# A nanobody against the Cd(II)/Pb(II)-responsive transcriptional regulator

The surface this binder covers on the Cd(II)/Pb(II)-responsive transcriptional regulator is mostly helical, with a mixture of charged, polar and hydrophobic side chains. The binder is a 120-residue nanobody. All structures and outcomes here are computed predictions, untested by experiment.

Target sequence: MLIGELAKRTGCDTATIRFYERERLLPAPGRSEAGYRLYSQEHDTRLRFILRCRQLGMRLHEIRQLQELQTHPNRACDDIDALLERHIALVRQRITALNELEIKLHELRGCCRQKTKVGECGILTALTLPGAM

Starting nanobody: QVQLQESGGGLVQPGGSLRLSCAASGSISSLTEMGWYRQAPGKQREQVATINRRGVTVYADSVKGRFTISRDNAKNTVYLQMNSLKPEDTAVYYCNAEKLLTSLMEEESWGQGTQVTVSS

This is the structural model for those sequences.
């Protein structure tokens, strides 16, 4: 299949597909007689795997580690478990940061005591003054 | 296009301390995150500590309370203070810098690695 069909099937834009190819997360595609890149079912499967990992918030080096573990099926699952536990810890820290952001947004909403002009709004004043929390 | 220069590794006794430094140069204004990773022989490279542009830090559970990551923005340098070192901390330590291009694409730069050995 050409890159446009792969993009449509997976919902991944062509620039991102080409990036994963350059980063060697995807194998090199074949070529048509006209010289176009030809992608296989293996490319579709690997791309979907990458996209699912990215949906979990994994970085590219973590995805590389998972791909390498897949090529050694006799290895103990401990390495996969350890990678996942590290990623869960990262997600927990992001949740904490988002909770703090939610609190700050509530505080900002409380800064507007009167409905006035935009230039007099306490919310905008708080965002303009970078120490004012 | 980001270059990373690491220093501060070495041999230390259990319970000892080391401070790693990583100086960044090149196209550094767009970096989103810097950090330290380590790889022991026969093991996968694992995250140790990271710090983002806003100063938010993330630590591996195995090093929490013992290691501290910090950043000197004036020097474009990231430090890893390693205290109460244990033999299991023995590894090659790599500096990493990341530039997030989109939610699905990133550029990464790695240092050459510095050996940390903890043995009696």
């Amino acid at each position: 299949m050409l890159i446009g069909e792969l993009a449509k099937r997976t919902g991944c834009d062509t620039a991102t597909i080409r990036f994963y190819e350059r980063e060697r997360l995807l194998p090199a595609p074949g070529r048509s007689e006209a010289g176009y890149r030809l992608y296989s079912q293996e490319h579709d499967t690997r791309l979907r795997f990458i996209l699912r990992c990215r949906q979990l918030g994994m970085r590219l080096h973590e995805i590389r580690q998972l791909q390498e573990l897949q090529t050694h099926p006799n290895r103990a699952c401990d390495d996969i478990d350890a990678l996942l536990e590290r990623h869960i810890a990262l997600v927990r820290q992001r949740i904490t940061a988002l909770n703090e952001l939610e609190i700050k947004l509530h505080e900002l909403r409380g800064c507007c005591r009167q409905k006035t002009k935009v230039g007099e709004c306490g919310i905008l004043t708080a965002l303009t003054l970078p120490g004012a929390m | 296009q980001v270059q990373l220069q690491e220093s501060g590794g070495g041999l230390v006794q259990p319970g000892g301390s080391l401070r790693l430094s990583c100086a960044a140069s090149g196209s550094i204004s767009s970096l989103t995150e810097m950090g330290w990773y380590r790889q022991a022989p026969g093991k996968q490279r694992e995250q140790v500590a990271t710090i983002n542009r806003r100063g938010v830090t993330v630590y591996a559970d195995s090093v929490k309370g013992r290691f501290t990551i910090s950043r000197d923005n004036a020097k474009n340098t990231v430090y890893l203070q390693m205290n109460s070192l244990k033999p299991e901390d023995t590894a090659v330590y790599y500096c990493n810098a990341e530039k997030l291009l989109t939610s699905l694409m990133e550029e990464e730069s790695w240092g050459q690695g510095t050996q940390v050995t903890v043995s009696s």

Numbering runs sequentially along each chain, without an antibody scheme. Each variant is built on and compared with the current lead, initially the starting design, which has no reliable placement on the target.

## The CDR2 and CDR3 loops

Problem: Is the p.Thr57Pro + p.Tyr59Phe variant predicted to bind worse than the current lead?

Solution: Yes, it is predicted to be worse. In the binder's CDR2, proline restricts the backbone and phenylalanine removes a hydroxyl. Neither design docks convincingly, and neither swap can be blamed alone.

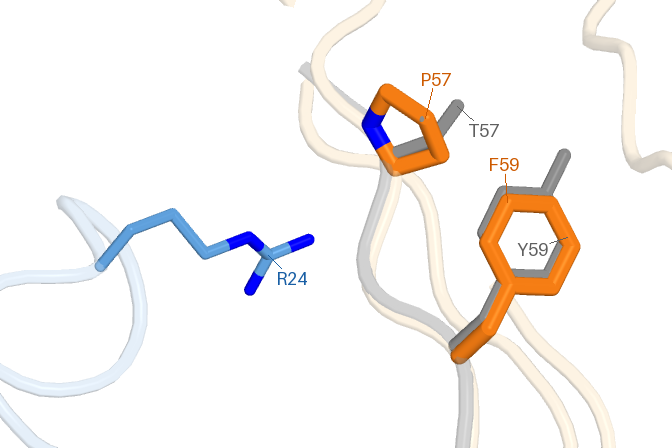
The p.Thr57Pro + p.Tyr59Phe swaps near target Arg24, old binder overlaid on the new pose, with old side chains gray, new ones orange and target residues blue. These views use one predicted model apiece and draw its polar contacts as dashes; a bond that most other predictions lack is treated as absent in the text.

Problem: Does p.Leu104Trp reduce predicted affinity?

Solution: Yes, predicted affinity seems to decrease. A bulky ring system replaces a CDR3 leucine, but both placements are too uncertain to show why that hurts.

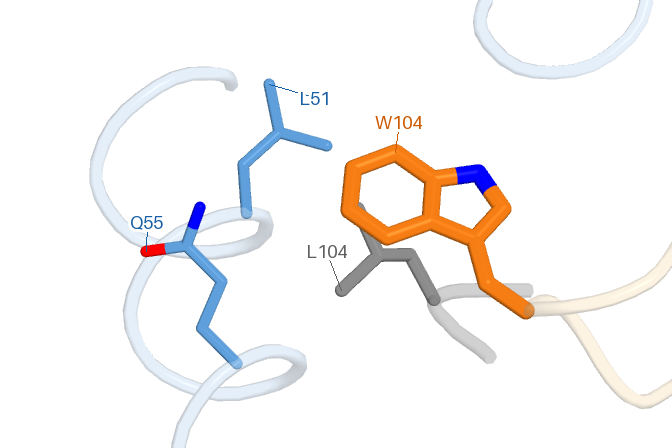
The p.Leu104Trp swap near target Leu51 and Gln55, old binder overlaid on the new pose.

Problem: With p.Tyr59Arg, is modelled binding impaired?

Solution: No, modelled binding is roughly preserved. Trading this CDR2 ring for a positive charge leaves the pose unresolved, and the starting design stays.

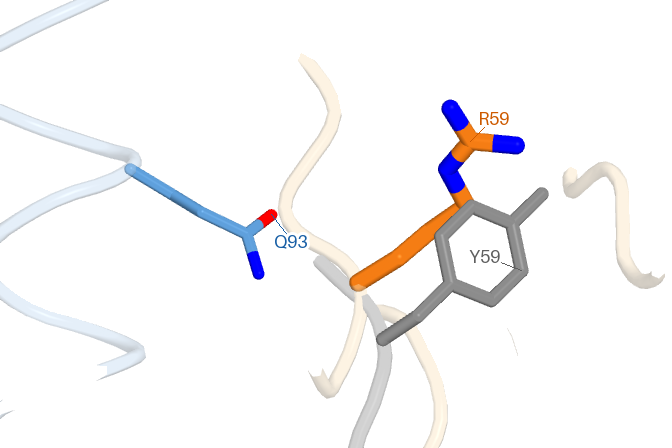
The p.Tyr59Arg swap beside target Gln93.

Problem: Does p.Glu98Tyr + p.Met105Asn disrupt predicted association?

Solution: Yes, predicted association is disrupted. CDR3 loses an acid and a hydrophobic side chain together, and no dependable contacts exist to explain the decline.

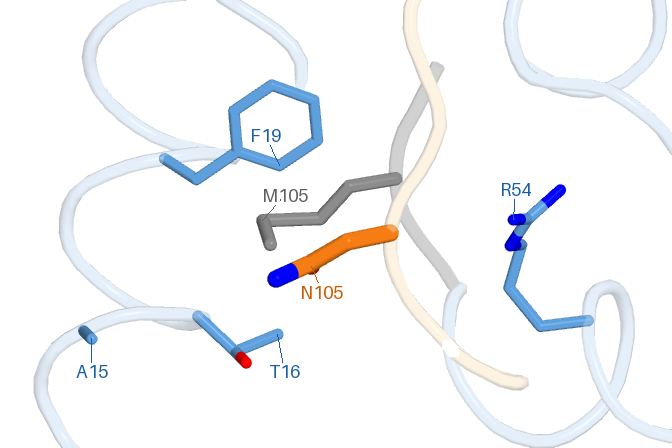
The p.Met105Asn swap with target Ala15, Thr16, Phe19 and Arg54.

Problem: Is the p.Arg54Leu variant expected to bind worse than the current lead?

Solution: No, it is expected to bind better and becomes the current lead. The nanobody now has a credible pose, although its new CDR2 leucine makes no consistent target contact. Removing a positive charge may ease the approach to an arginine-rich surface.

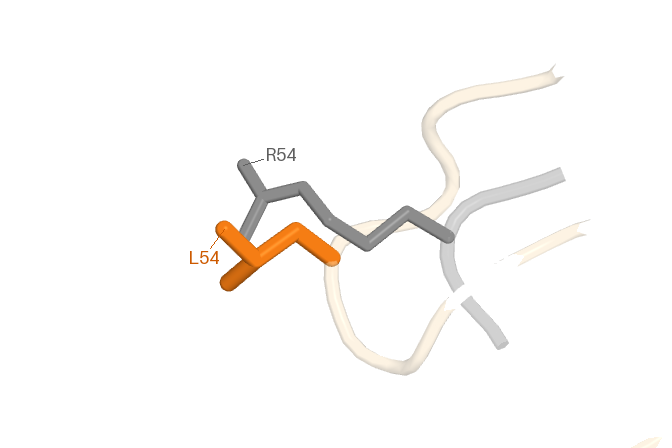
The p.Arg54Leu swap, with no target residue close enough to draw.

## Around target Arg54 and Gln93

Problem: Does p.Leu104Ile reduce computed affinity?

Solution: Yes, computed affinity seems to fall sharply. Binder Leu104 rests against target Thr16 and Arg54, while its backbone hydrogen-bonds to target Tyr20. With isoleucine, the reliable pose disappears. The two are equal in size, so branching nearer the backbone may spoil the fit.

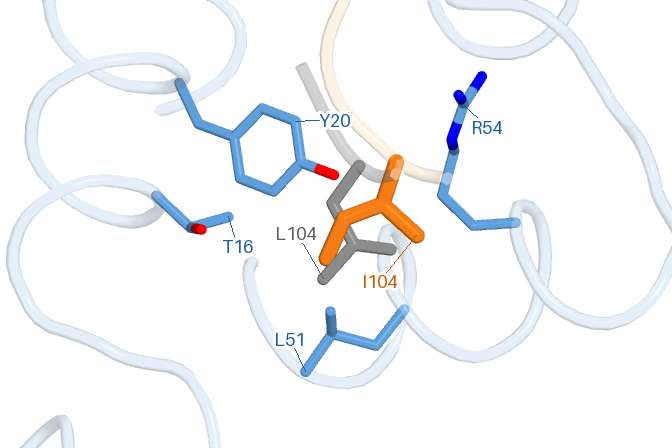
The p.Leu104Ile swap among target Thr16, Tyr20, Leu51 and Arg54.

Problem: With p.Ser103His, is predicted binding impaired?

Solution: No, predicted binding is preserved, and serine stays. Either CDR3 residue hydrogen-bonds to target Arg54 through its backbone, which probably explains the tolerance. Elsewhere, binder Glu106 gains contact with target Arg59, while binder Gln44 leaves target Leu69 and binder Glu46 loses its salt bridge to target Arg86.

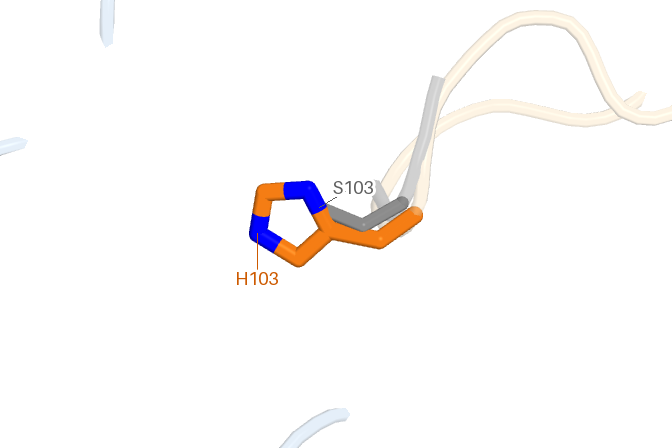
The p.Ser103His swap, with no target residue in drawing range.

Problem: Does p.Tyr59Ile disrupt modelled association?

Solution: No, modelled association is essentially unaffected, and tyrosine stays. Binder Tyr59 only grazes target Leu90 and Gln93, and isoleucine just brushes the latter, so little packing seems at stake. Among other shifts, a salt bridge forms between binder Glu106 and target Arg59 as the one between binder Glu46 and target Arg86 breaks.

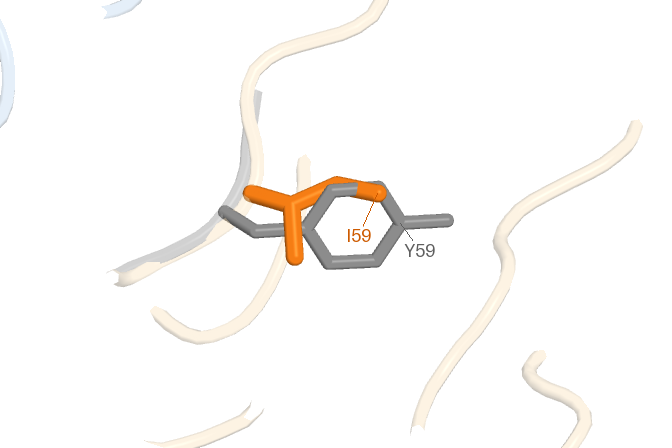
The p.Tyr59Ile swap, with no target residue near enough to show.

Problem: Is the p.Leu104Phe variant predicted to bind worse than the current lead?

Solution: Yes, it is predicted to be worse. Leucine's contacts with target Thr16, Tyr20 and Arg54 give way to an uncertain placement. Together with the tryptophan and isoleucine results, this suggests that the site selects for leucine's shape beyond simple hydrophobicity.

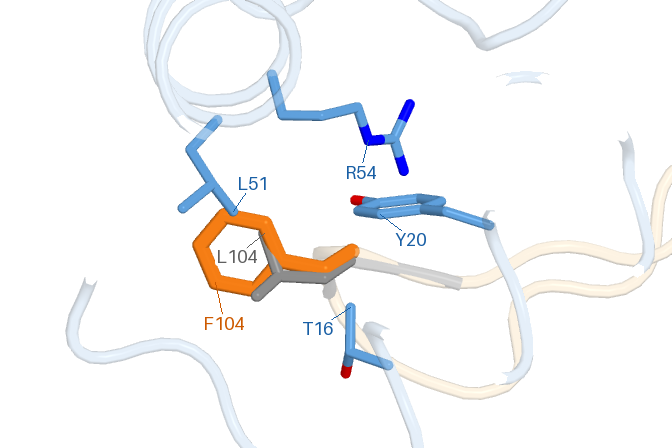
The p.Leu104Phe swap among target Thr16, Tyr20, Leu51 and Arg54.

## Around target Ala97 and Arg59

Problem: Does p.Val56Ile + p.Glu98Ile reduce predicted affinity?

Solution: No, predicted affinity seems to increase, and both swaps are kept. In CDR2, Ile56 settles against target Ala97, which the shorter valine hardly reaches. In CDR3, Ile98 gives up glutamate's salt bridge and most of its packing with target Arg59, while binder Glu106 picks up a bridge to that arginine. Framework contacts with target Leu69 and Arg86 are lost. Better hydrophobic packing or the new charge pairing may help, but neither swap can be credited alone.

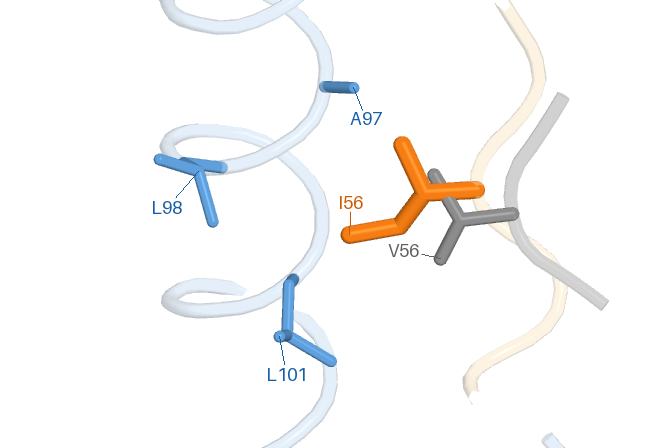
The p.Val56Ile swap with target Ala97, Leu98 and Leu101.

Problem: With p.Glu106Arg, is computed binding impaired?

Solution: Yes, computed binding is severely impaired. Glu106 in CDR3 forms salt bridges with target Arg54 and Arg59, and it both touches target Leu60 and hydrogen-bonds to its backbone. Arginine leaves no trustworthy pose, plausibly because it brings a positive charge between two others.

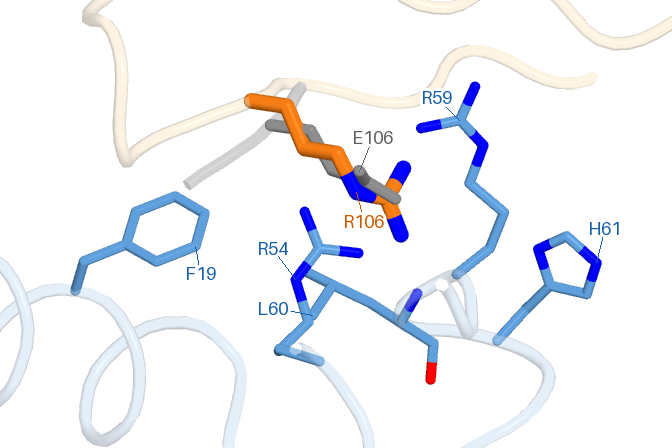
The p.Glu106Arg variant overlaid on the earlier pose, with target Phe19, Arg54, Arg59, Leu60 and His61.

Problem: Does p.Glu33Trp + p.Leu100Glu disrupt predicted association?

Solution: No, predicted association is about unchanged, and the pair is not kept. Target Arg59 loses its salt bridge to CDR1 position 33, where tryptophan only skims it, and gains one to Glu100 in CDR3. These changes may cancel, although contacts also shift along the target helix bearing Arg86 and Gln93.

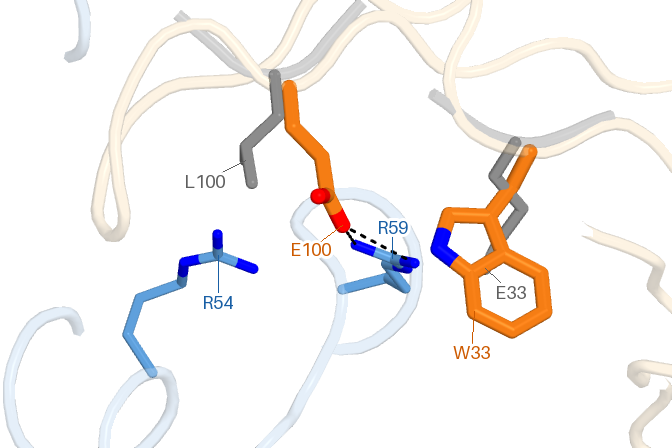
The p.Glu33Trp + p.Leu100Glu swaps with target Arg54 and Arg59.

Problem: Is p.Leu100Glu alone expected to bind worse than the current lead?

Solution: No, it is expected to bind better and is carried forward. A leucine that scarcely meets target Arg54 and Arg59 becomes an acid paired with the latter. Binder Glu33 remains this time, which suggests that replacing it with tryptophan offsets the benefit in the double swap.

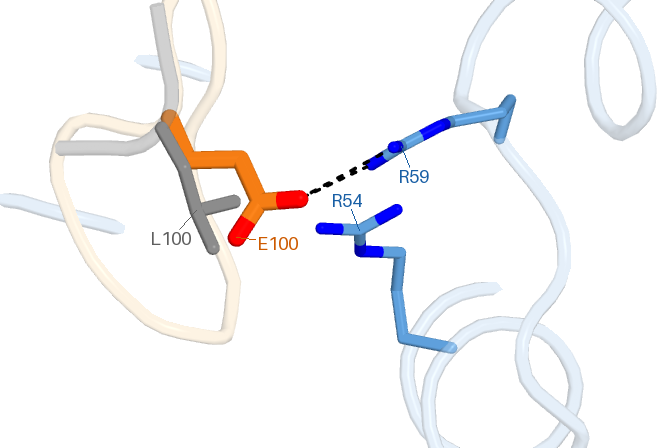
The p.Leu100Glu swap with target Arg54 and Arg59.

## CDR1 and the middle of CDR3

Problem: Does p.Ser103His reduce predicted affinity in this newer background?

Solution: No, predicted affinity seems steady, and serine again stays. The binder's backbone hydrogen bond to target Arg54 persists, and histidine adds no contact.

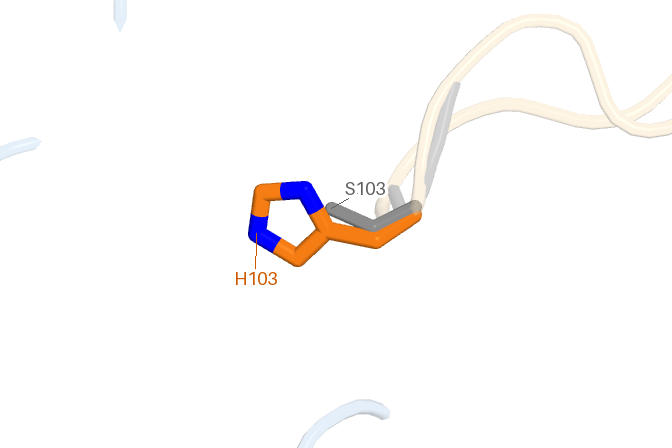
The p.Ser103His swap, with no target residue close enough to appear.

Problem: With p.Thr32Asp, is modelled binding impaired?

Solution: Not at all; modelled binding is enhanced, and the swap joins the current lead. Neither residue at this CDR1 position touches the target consistently, so contacts do not explain the gain. Longer-range attraction to the target's arginines is one possibility.

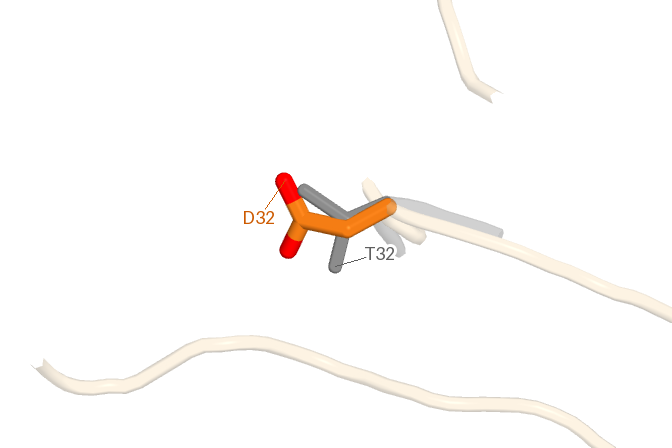
The p.Thr32Asp swap, with no target residue near enough to draw.

Problem: Does p.Met105Tyr disrupt computed association?

Solution: Yes, computed association is badly disrupted. Both CDR3 side chains lie against target Thr16 and Phe19, while neighboring binder Leu104 trades its packing against target Arg54 for a backbone hydrogen bond. These modest changes hardly explain so large a loss, though a rigid ring may fit less well than flexible methionine.

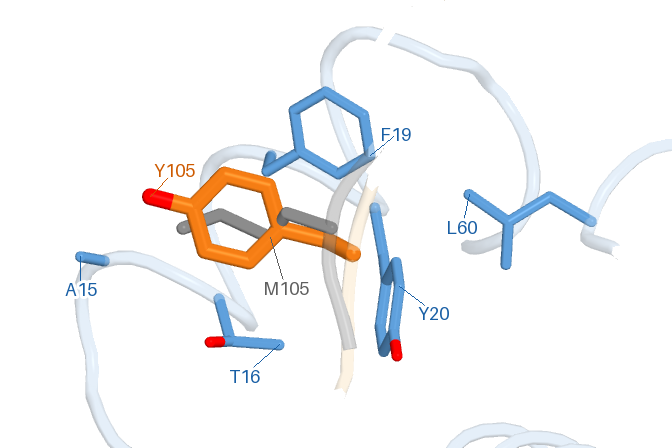
The p.Met105Tyr swap with target Ala15, Thr16, Phe19, Tyr20 and Leu60.

## The whole interface

The best design carries p.Thr32Asp + p.Arg54Leu + p.Val56Ile + p.Glu98Ile + p.Leu100Glu. It is predicted to bind far better than the start, with moderate confidence in the modelled interface.

Its sequence: QVQLQESGGGLVQPGGSLRLSCAASGSISSLDEMGWYRQAPGKQREQVATINRLGITVYADSVKGRFTISRDNAKNTVYLQMNSLKPEDTAVYYCNAIKELTSLMEEESWGQGTQVTVSS

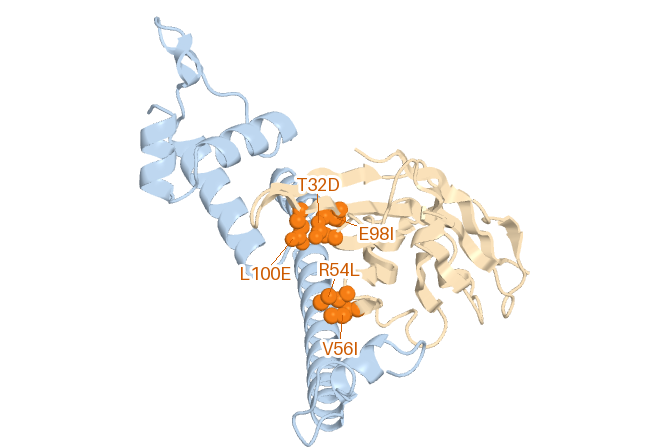
The whole final complex, with the target pale blue, the binder pale orange and side chains that differ from the start as orange spheres.

The predictions favor acidic side chains facing the target's arginines. Binder Glu33, Glu100 and Glu106 surround target Arg59, with Glu33 also reaching target Arg94 and Glu106 reaching target Arg54. Binder Glu108 pairs with target Arg64. Even without direct contact, aspartate at binder position 32 and leucine in place of arginine at 54 are favored.

They also favor closely fitted hydrophobic side chains: binder Leu104 against target Thr16, Leu51 and Arg54, and binder Met105 against target Thr16 and Phe19. Binder Ile56 and Ile98, favored as a pair, meet target Ala97 and Arg59 respectively. Further contacts, untested by swaps, include binder Tyr37 and Trp110 on target His61, and binder Val58 on target Leu90, Gln93 and Arg94.

Binder positions 59 and 103 tolerate the single swaps tried but gain nothing. The predictions argue against a positive charge at binder position 106, aromatic or beta-branched replacements at 104, tyrosine at 105 and, probably, tryptophan in place of the acid at 33.